Q: The target is SRP19 from Gordonia: MIPAYRSSMFTFTRYDPVVLEDLNKKAKKAGLHVADAKKRDLYSIRKVKNGKLVAKNVDADEALRVIKQYK

The starting antibody Fv is: VH: QVQLVQSGAEVKKPGASVKVSCKASGYIFRWFYIHWVRQAPGQGLEWMGRINTYTGETKYAPRLQDRVTMTRDTSTSTVYMELSSLRSEDTAVYYCARAQSYSRLDYWGQGTTVTVSS VL: DVVMTQSPLSLPVTLGQPASISCKSSQSLLDSRGDSLLHWFQQRPGQSPRRLIYKASNRSSGVPDRFSGSGSGTDFTLKISRVEAEDVGVYYCMQNIQEPLTFGQGTRLEIK

Modelled complex:
């Protein structure tokens, strides 16, 4: 069952939640968490342990590179 | 390095169909839409449509929507664009381009020339 | 459909001089977050287009800083501060506020 608040979408019809989900699956193994940045299609990466910023305003390709190199 | 490599040039007769491939490499295929844009000789750029490579969902330009079909094969990271009932005005270079989210077309294929002649 | 109108369509420029290209849209390109969804592409002779500027004013990676974009809403400008020989080609604006995505007619830049 999808809660009613999930029916609220942007004014345009496209979004790609799979990128953030995939990034976080990989980031979790490295002790990292990825969130959307304020700028569209950009991300921030923080340590799960203490919230310290590891990367700011990176695109999907760069985010993946940062996560892979973090270990 | 992100790369989109398209299939080779095609010569077709009016009424035939053409299917152009676009093979992606150097990035995670399902993260990006693939758009198709064509350019008739000496003319500007015309958007044909796009496909969500993860879901397969498509959107086509209204003027082409009854003649164009886009598909993808996730196992080969390849998108296909098929244009049917070809006319001489379909003679163009056909480009694929990727975009995260809606629209920024950051990497383009090398182009595929399709010539429609009687 | 959103109509994109470029001017001039032909732009002969003396090497080393500035160039300016206008793009106007038939409706606002501002999204709900205040970004103008207007992008500039360069197509050199015989090549695929490449993105120069996204969201009106942001240079893509590897694009020289002599290229700049400005404008908001419906009126946009691409400027080249000092034209070089490698800048020859056709320049297109594109909107993606809605589908179908639409391009301007193109501005052909040449060295005179």
């Amino acid at each position: 069952m999808i809660p009613a608040y999930r029916s609220s979408m942007f004014t345009f019809t496209r979004y790609d939640p799979v990128v953030l989900e995939d990034l976080n699956k990989k980031a979790k193994k490295a002790g990292l968490h990825v969130a959307d940045a304020k700028k569209r299609d950009l991300y921030s990466i923080r340590k799960v342990k203490n919230g310290k910023l590891v990367a700011k305003n990176v695109d999907a390709d760069e985010a993946l590179r940062v996560i892979k190199q973090y270990k | 390095q992100v790369q989109l490599v398209q299939s080779g040039a095609e010569v077709k007769k009016p009424g035939a169909s053409v299917k152009v491939s676009c093979k992606a490499s150097g990035y995670i295929f399902r993260w990006f839409y693939i758009h198709w844009v064509r350019q008739a000789p000496g003319q500007g750029l015309e958007w044909m449509g796009r496909i969500n490579t993860y879901t397969g969902e498509t959107k086509y330009a209204p003027r082409l929507q009854d003649r164009v079909t886009m598909t993808r094969d996730t196992s080969t990271s390849t998108v296909y664009m098929e244009l049917s009932s070809l006319r001489s005005e379909d003679t163009a270079v056909y480009y694929c381009a990727r975009a995260q989210s809606y629209s920024r077309l950051d990497y383009w294929g090398q182009g595929t020339t399709v010539t429609v002649s009687s | 459909d959103v109509v994109m109108t470029q001017s001039p369509l032909s732009l002969p420029v003396t090497l080393g001089q500035p160039a300016s290209i206008s793009c106007k849209s038939s409706q606002s390109l501002l999204d709900s977050r205040g970004d103008s969804l207007l992008h500039w592409f360069q197509q050199r002779p015989g090549q695929s287009p490449r993105r120069l500027i996204y969201k009106a004013s942001n240079r893509s990676s590897g694009v020289p800083d002599r290229f700049s974009g400005s404008g908001s809403g419906t009126d946009f400008t691409l400027k080249i501060s000092r034209v070089e020989a490698e800048d020859v080609g056709v320049y297109y604006c594109m909107q993606n506020i809605q589908e179908p995505l639409t391009f301007g007619q193109g501005t052909r830049l040449e060295i005179k």

A: Every structure and binding outcome here is a prediction from a model of the interface, not a measurement.

Q: Numbering each chain sequentially, with H: for heavy, L: for light and no prefix for the target, what does H:Q100G do?

A: It is predicted to be strongly deleterious. In CDR-H3, H:Q100 rests against the target's D41 and hydrogen-bonds to Y43 on a strand. Glycine has no side chain to do either job and may also loosen the loop. The mutant has no reliable modelled pose.

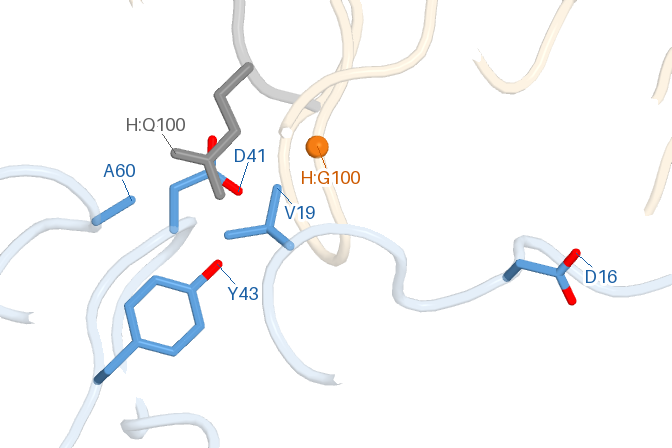
H:Q100G is shown near D41 and Y43, with the old side chain gray, the new residue orange and target residues blue. In every panel, a dashed line is a polar contact in that particular model; the text goes by what most predictions agree on, which may be fewer bonds.

Q: What about H:Q100L/H:Y102N?

A: This pair is predicted to be deleterious relative to the start. Leucine cannot hydrogen-bond to Y43, and asparagine offers less surface than the H:Y102 ring that lies against R14. Either loss could matter, but the mutant's placement is too uncertain to tell.

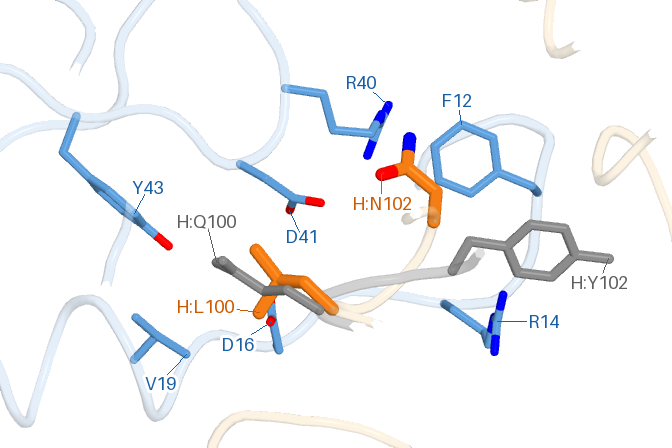
H:Q100L/H:Y102N is overlaid on the earlier pose, near R14, D41 and Y43.

Q: How does L:S32D/L:I97V compare?

A: It is predicted to be beneficial and becomes the best design so far. In CDR-L1, L:S32 only grazes T11, whereas the aspartate forms a salt bridge with R40 in a positively charged target loop. In CDR-L3, valine brushes T11 and F12, where isoleucine has no lasting contact. The pose also shifts, and neither edit can take sole credit.

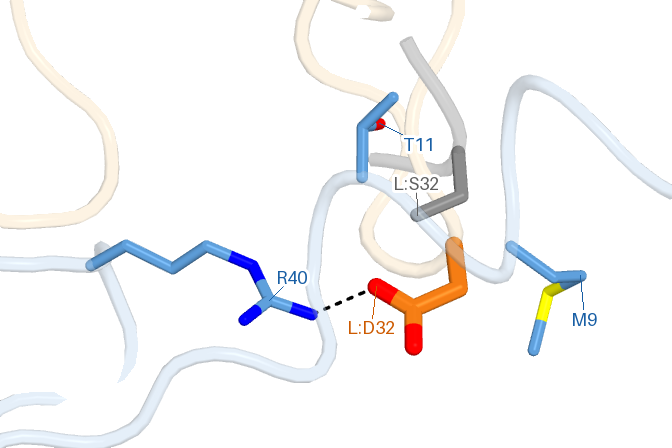
L:S32D is shown with M9, T11 and R40.

Q: With that pair carried forward, what does L:R33W do?

A: The edit is predicted to be severely deleterious, leaving no dependable pose. L:R33 in CDR-L1 hydrogen-bonds to the K38 backbone and lies against R40 despite their like charges. A rigid, bulky indole probably cannot reproduce arginine's flexible reach into this loop.

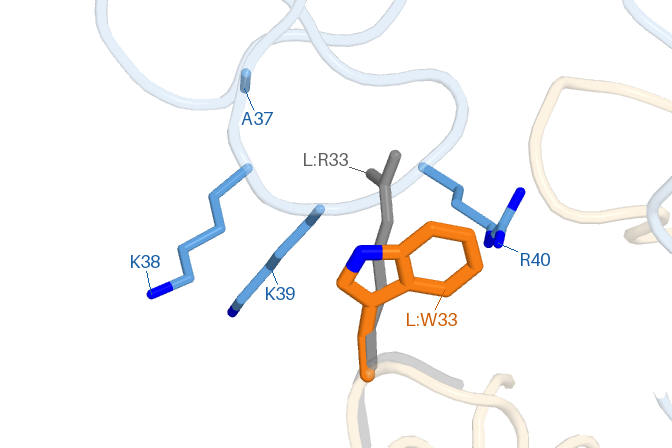
L:R33W is overlaid on the earlier pose, beside A37, K38, K39 and R40.

Q: And H:W31P/H:Y102R?

A: Together they are predicted to be strongly deleterious. H:W31 in CDR-H1 nestles against the helical residues V19, D22, L23, A60 and L64, and hydrogen-bonds to D22. In the best design so far, H:Y102 contacts F12, R40 and D41, with a hydrogen bond to R40 and another from its backbone to D41. Proline would give up much of the hydrophobic contact, while arginine could repel R40. No convincing pose emerges, and the effects cannot be separated.

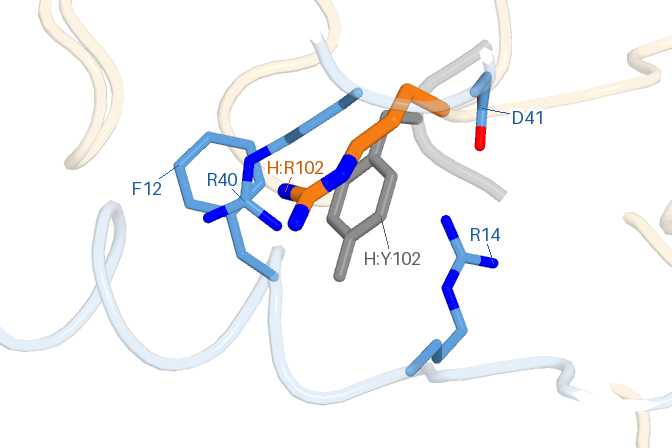
H:Y102R is overlaid on the earlier pose, among F12, R14, R40 and D41.

Q: What happens with H:Y102N/L:R33D?

A: This mutant is predicted to be deleterious. Asparagine keeps the backbone hydrogen bond to D41 but loses the tyrosine's packing and its bond to R40. L:D33 bonds to the backbone of R40 instead of K38. In the shifted pose, H:S101 gains a hydrogen bond to D41 and L:D35 a salt bridge with K39, apparently too little to compensate.

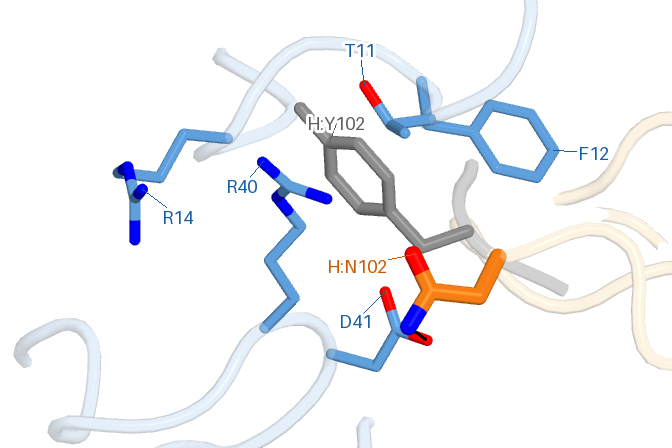
H:Y102N is shown with F12, R14, R40 and D41.

Q: How does H:W31V fare?

A: It is predicted to be highly deleterious, with no trustworthy pose. Valine is hydrophobic, but probably too short to span the patch from V19 and L23 to A60 and L64. It also lacks the indole NH that can donate a hydrogen bond to D22.

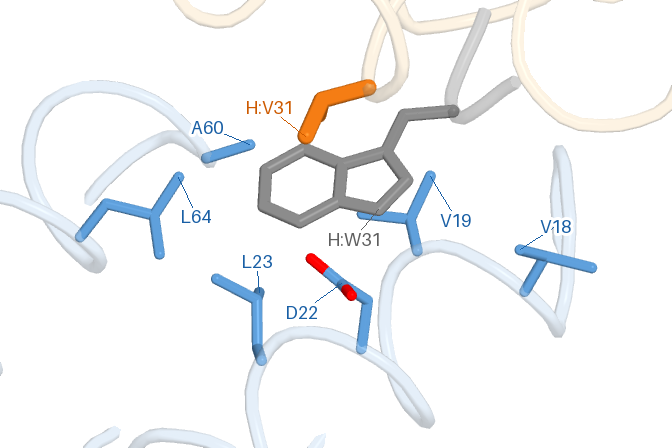
H:W31V is shown with V19, D22, L23, A60 and L64.

Q: What is the effect of H:R98Q?

A: The change is predicted to be strongly deleterious. H:R98, at the base of CDR-H3, forms a salt bridge with D61 on a target helix. Glutamine is polar but shorter and uncharged, so losing that pairing plausibly explains why the mutant finds no clear pose.

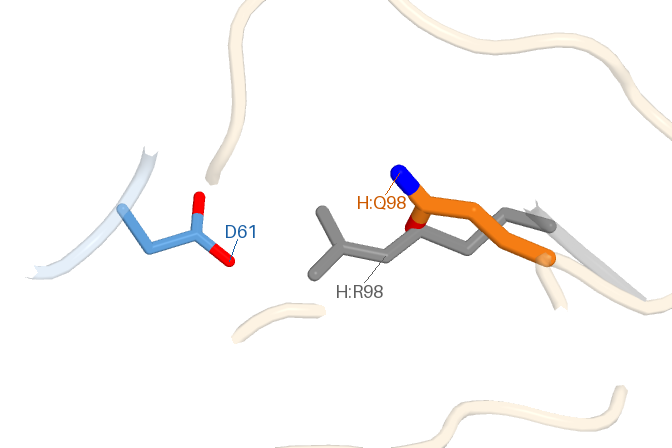
H:R98Q is overlaid on the earlier pose, beside D61.

Q: What about H:Q100L/L:V97I?

A: The combination is predicted to be severely deleterious. Leucine loses the glutamine's contacts with D41 and Y43, although H:S101 picks up a hydrogen bond to D41. Isoleucine still skims F12, as valine does, but not T11. The larger contact change points toward H:Q100L, though this pair does not isolate it.

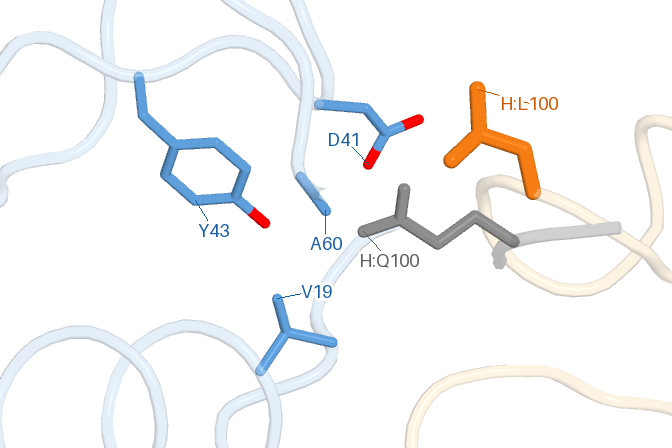
H:Q100L is shown with V19, D41, Y43 and A60.

Q: And L:R33D on its own?

A: Alone, it is predicted to be deleterious. The aspartate turns a like-charge encounter with R40 into a salt bridge, and as the pose moves, H:S101 bonds to D41 and L:D35 pairs with K39. Yet arginine's packing against R40 and its bond to the K38 backbone are gone. That fit seems to be worth more here than complementary charge.

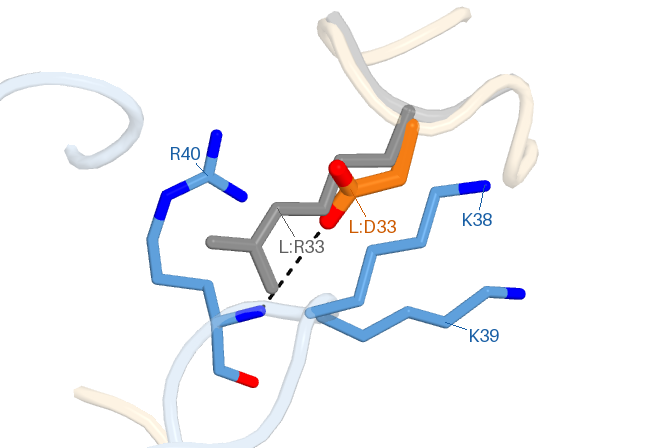
L:R33D is shown near K38, K39 and R40, with the old binder overlaid on the new pose.

Q: What does H:R98T do?

A: Threonine is predicted to be strongly deleterious, and the pose is unresolved. Like glutamine, it cannot form the salt bridge with D61. Both results suggest that this position needs positive charge and reach, beyond mere polarity.

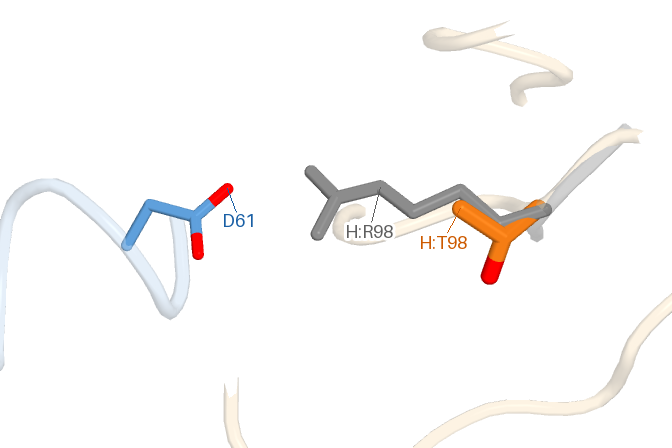
H:R98T is overlaid on the earlier pose, next to D61.

Q: How about L:D32G?

A: It is predicted to be neutral, so the aspartate stays. Glycine drops the salt bridge with R40, while the backbone of neighboring L:D31 gains a hydrogen bond to that residue, perhaps making up for it. The bridge therefore looks dispensable, and may not explain the earlier gain from L:S32D/L:I97V.

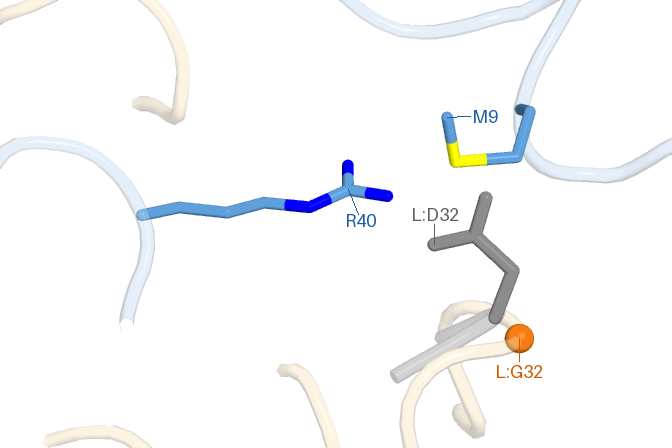
L:D32G is shown with M9 and R40.

Q: What comes of H:R50D?

A: This edit is predicted to be beneficial and joins the best design so far. The CDR-H2 arginine makes no persistent contact with the target, whereas aspartate forms a salt bridge with R14. Placing an opposite charge near that loop arginine is the likely reason for the gain.

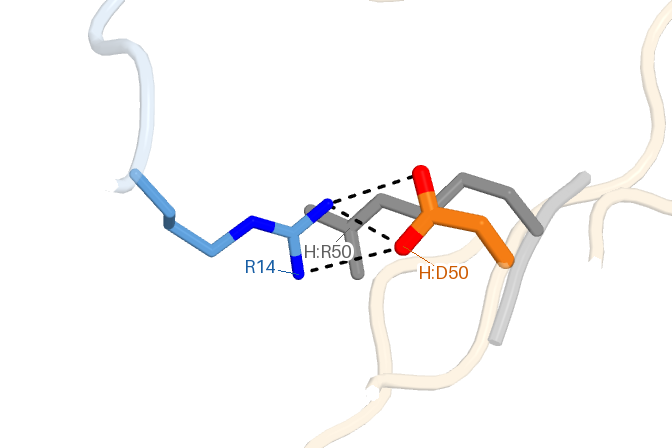
H:R50D is shown with R14.

Q: From there, what does H:R104G do?

A: It is predicted to be beneficial and is carried forward. The CDR-H3 arginine only brushes D41, and glycine has no stable contact. Elsewhere, H:Y102 gains a hydrogen bond to R40 and L:D35 settles against K39, while a salt bridge from L:D31 to R40 and a backbone bond between L:V97 and T11 disappear. These trades do not clearly explain the result, though less bulk and positive charge near a basic loop may help.

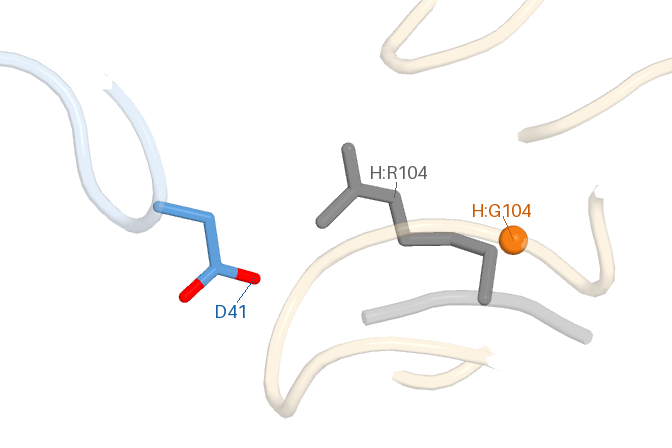
H:R104G is shown with D41.

Q: And H:W31V/H:Y33D?

A: That mutant is predicted to be highly deleterious and lacks a credible pose. H:Y33 in CDR-H1 makes only glancing contact with R14, while H:W31 covers the helical patch. Since H:W31V alone is predicted to be very costly, it could account for the loss, leaving the aspartate's effect unknown.

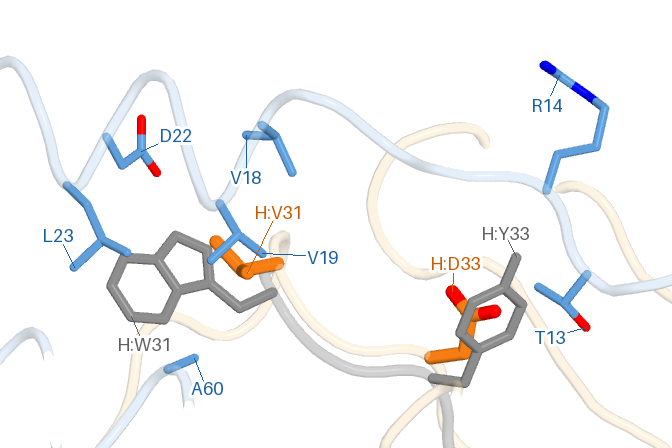
H:W31V/H:Y33D is overlaid on the earlier pose, near R14, V19, D22, L23 and A60.

Q: How does H:D50R/H:N52R compare?

A: The pair is predicted to be beneficial, giving a new best design so far. By this stage H:D50 no longer holds a steady contact, and the restored arginine makes none either. Nearby in CDR-H2, H:R52 forms a salt bridge with D16, which asparagine hardly reaches. The pose shifts: the H:S101 backbone bonds to R14, H:Y102 leans on R14, and L:R33 bonds to the A37 backbone, while H:R30 and H:Y102 lose their packing with V18 and F12, respectively. The new bridge is a plausible contributor, but neither edit is isolated.

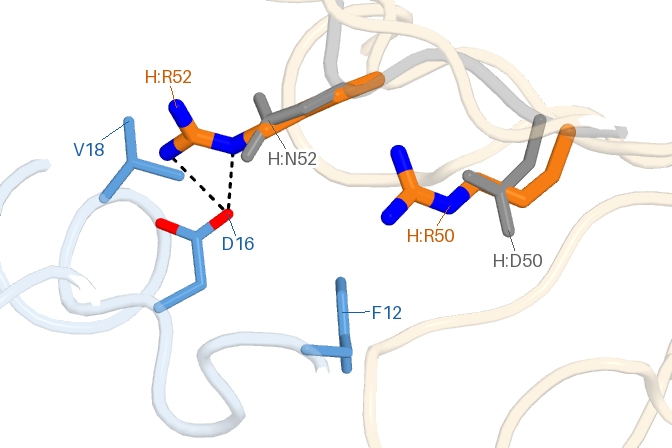
H:D50R/H:N52R is shown with F12, D16 and V18.

Q: What about H:F32R?

A: It is predicted to be strongly deleterious. The CDR-H1 phenylalanine lightly touches A60 and D61, and arginine touches V19 and A60 just as lightly. However, hydrogen bonds vanish between H:Q100 and Y43, H:S101 and D41, and L:R33 and A37. The ring may support the shape of the binding loops despite making little direct contact.

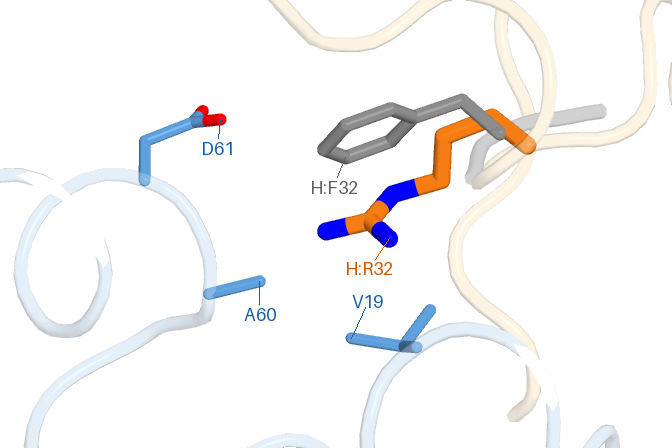
H:F32R is shown with V19, A60 and D61.

Q: Which design is best overall?

A: The one carrying H:N52R/H:R104G/L:S32D/L:I97V, with H:R50 back as it starts. Its predicted binding is far better than that of the starting design, and its modelled interface is confident. Its sequence is: VH: QVQLVQSGAEVKKPGASVKVSCKASGYIFRWFYIHWVRQAPGQGLEWMGRIRTYTGETKYAPRLQDRVTMTRDTSTSTVYMELSSLRSEDTAVYYCARAQSYSGLDYWGQGTTVTVSS VL: DVVMTQSPLSLPVTLGQPASISCKSSQSLLDDRGDSLLHWFQQRPGQSPRRLIYKASNRSSGVPDRFSGSGSGTDFTLKISRVEAEDVGVYYCMQNVQEPLTFGQGTRLEIK

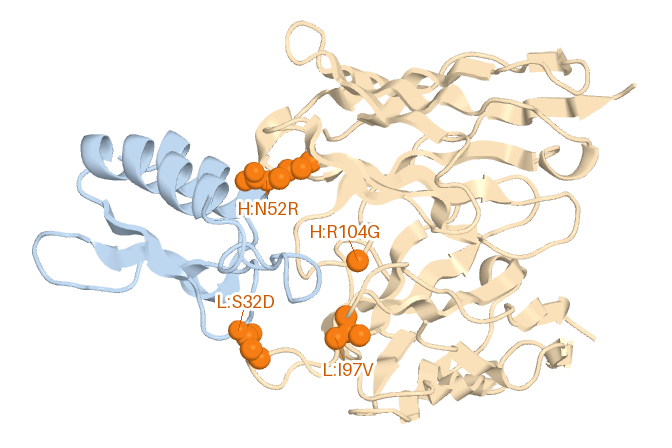
The whole final complex is shown with the target pale blue, the binder pale orange and side chains that differ from the start as orange spheres.

Q: What does this target want from a binder?

A: The predictions favor a large aromatic, H:W31, on the hydrophobic helical patch, with a hydrogen bond to D22. They favor long, positive side chains facing the nearby acids, most clearly H:R98 at D61, with H:R52 at D16 and the unvaried H:R30 at D22 also forming modelled salt bridges. In CDR-H3, they prefer a polar H:Q100 reaching Y43, glycine over arginine at H:104 and, on the evidence of paired edits only, an aromatic H:Y102 against R14, R40 and D41. Along the basic loop, L:R33 is favored, apparently for its packing and bonds to the target backbone, while L:32 accepts aspartate or glycine.

The predictions argue against shrinking H:W31 or H:Q100, neutralizing H:R98, putting arginine in place of H:F32, or replacing L:R33 with tryptophan or aspartate, even though aspartate's charge appears to suit R40.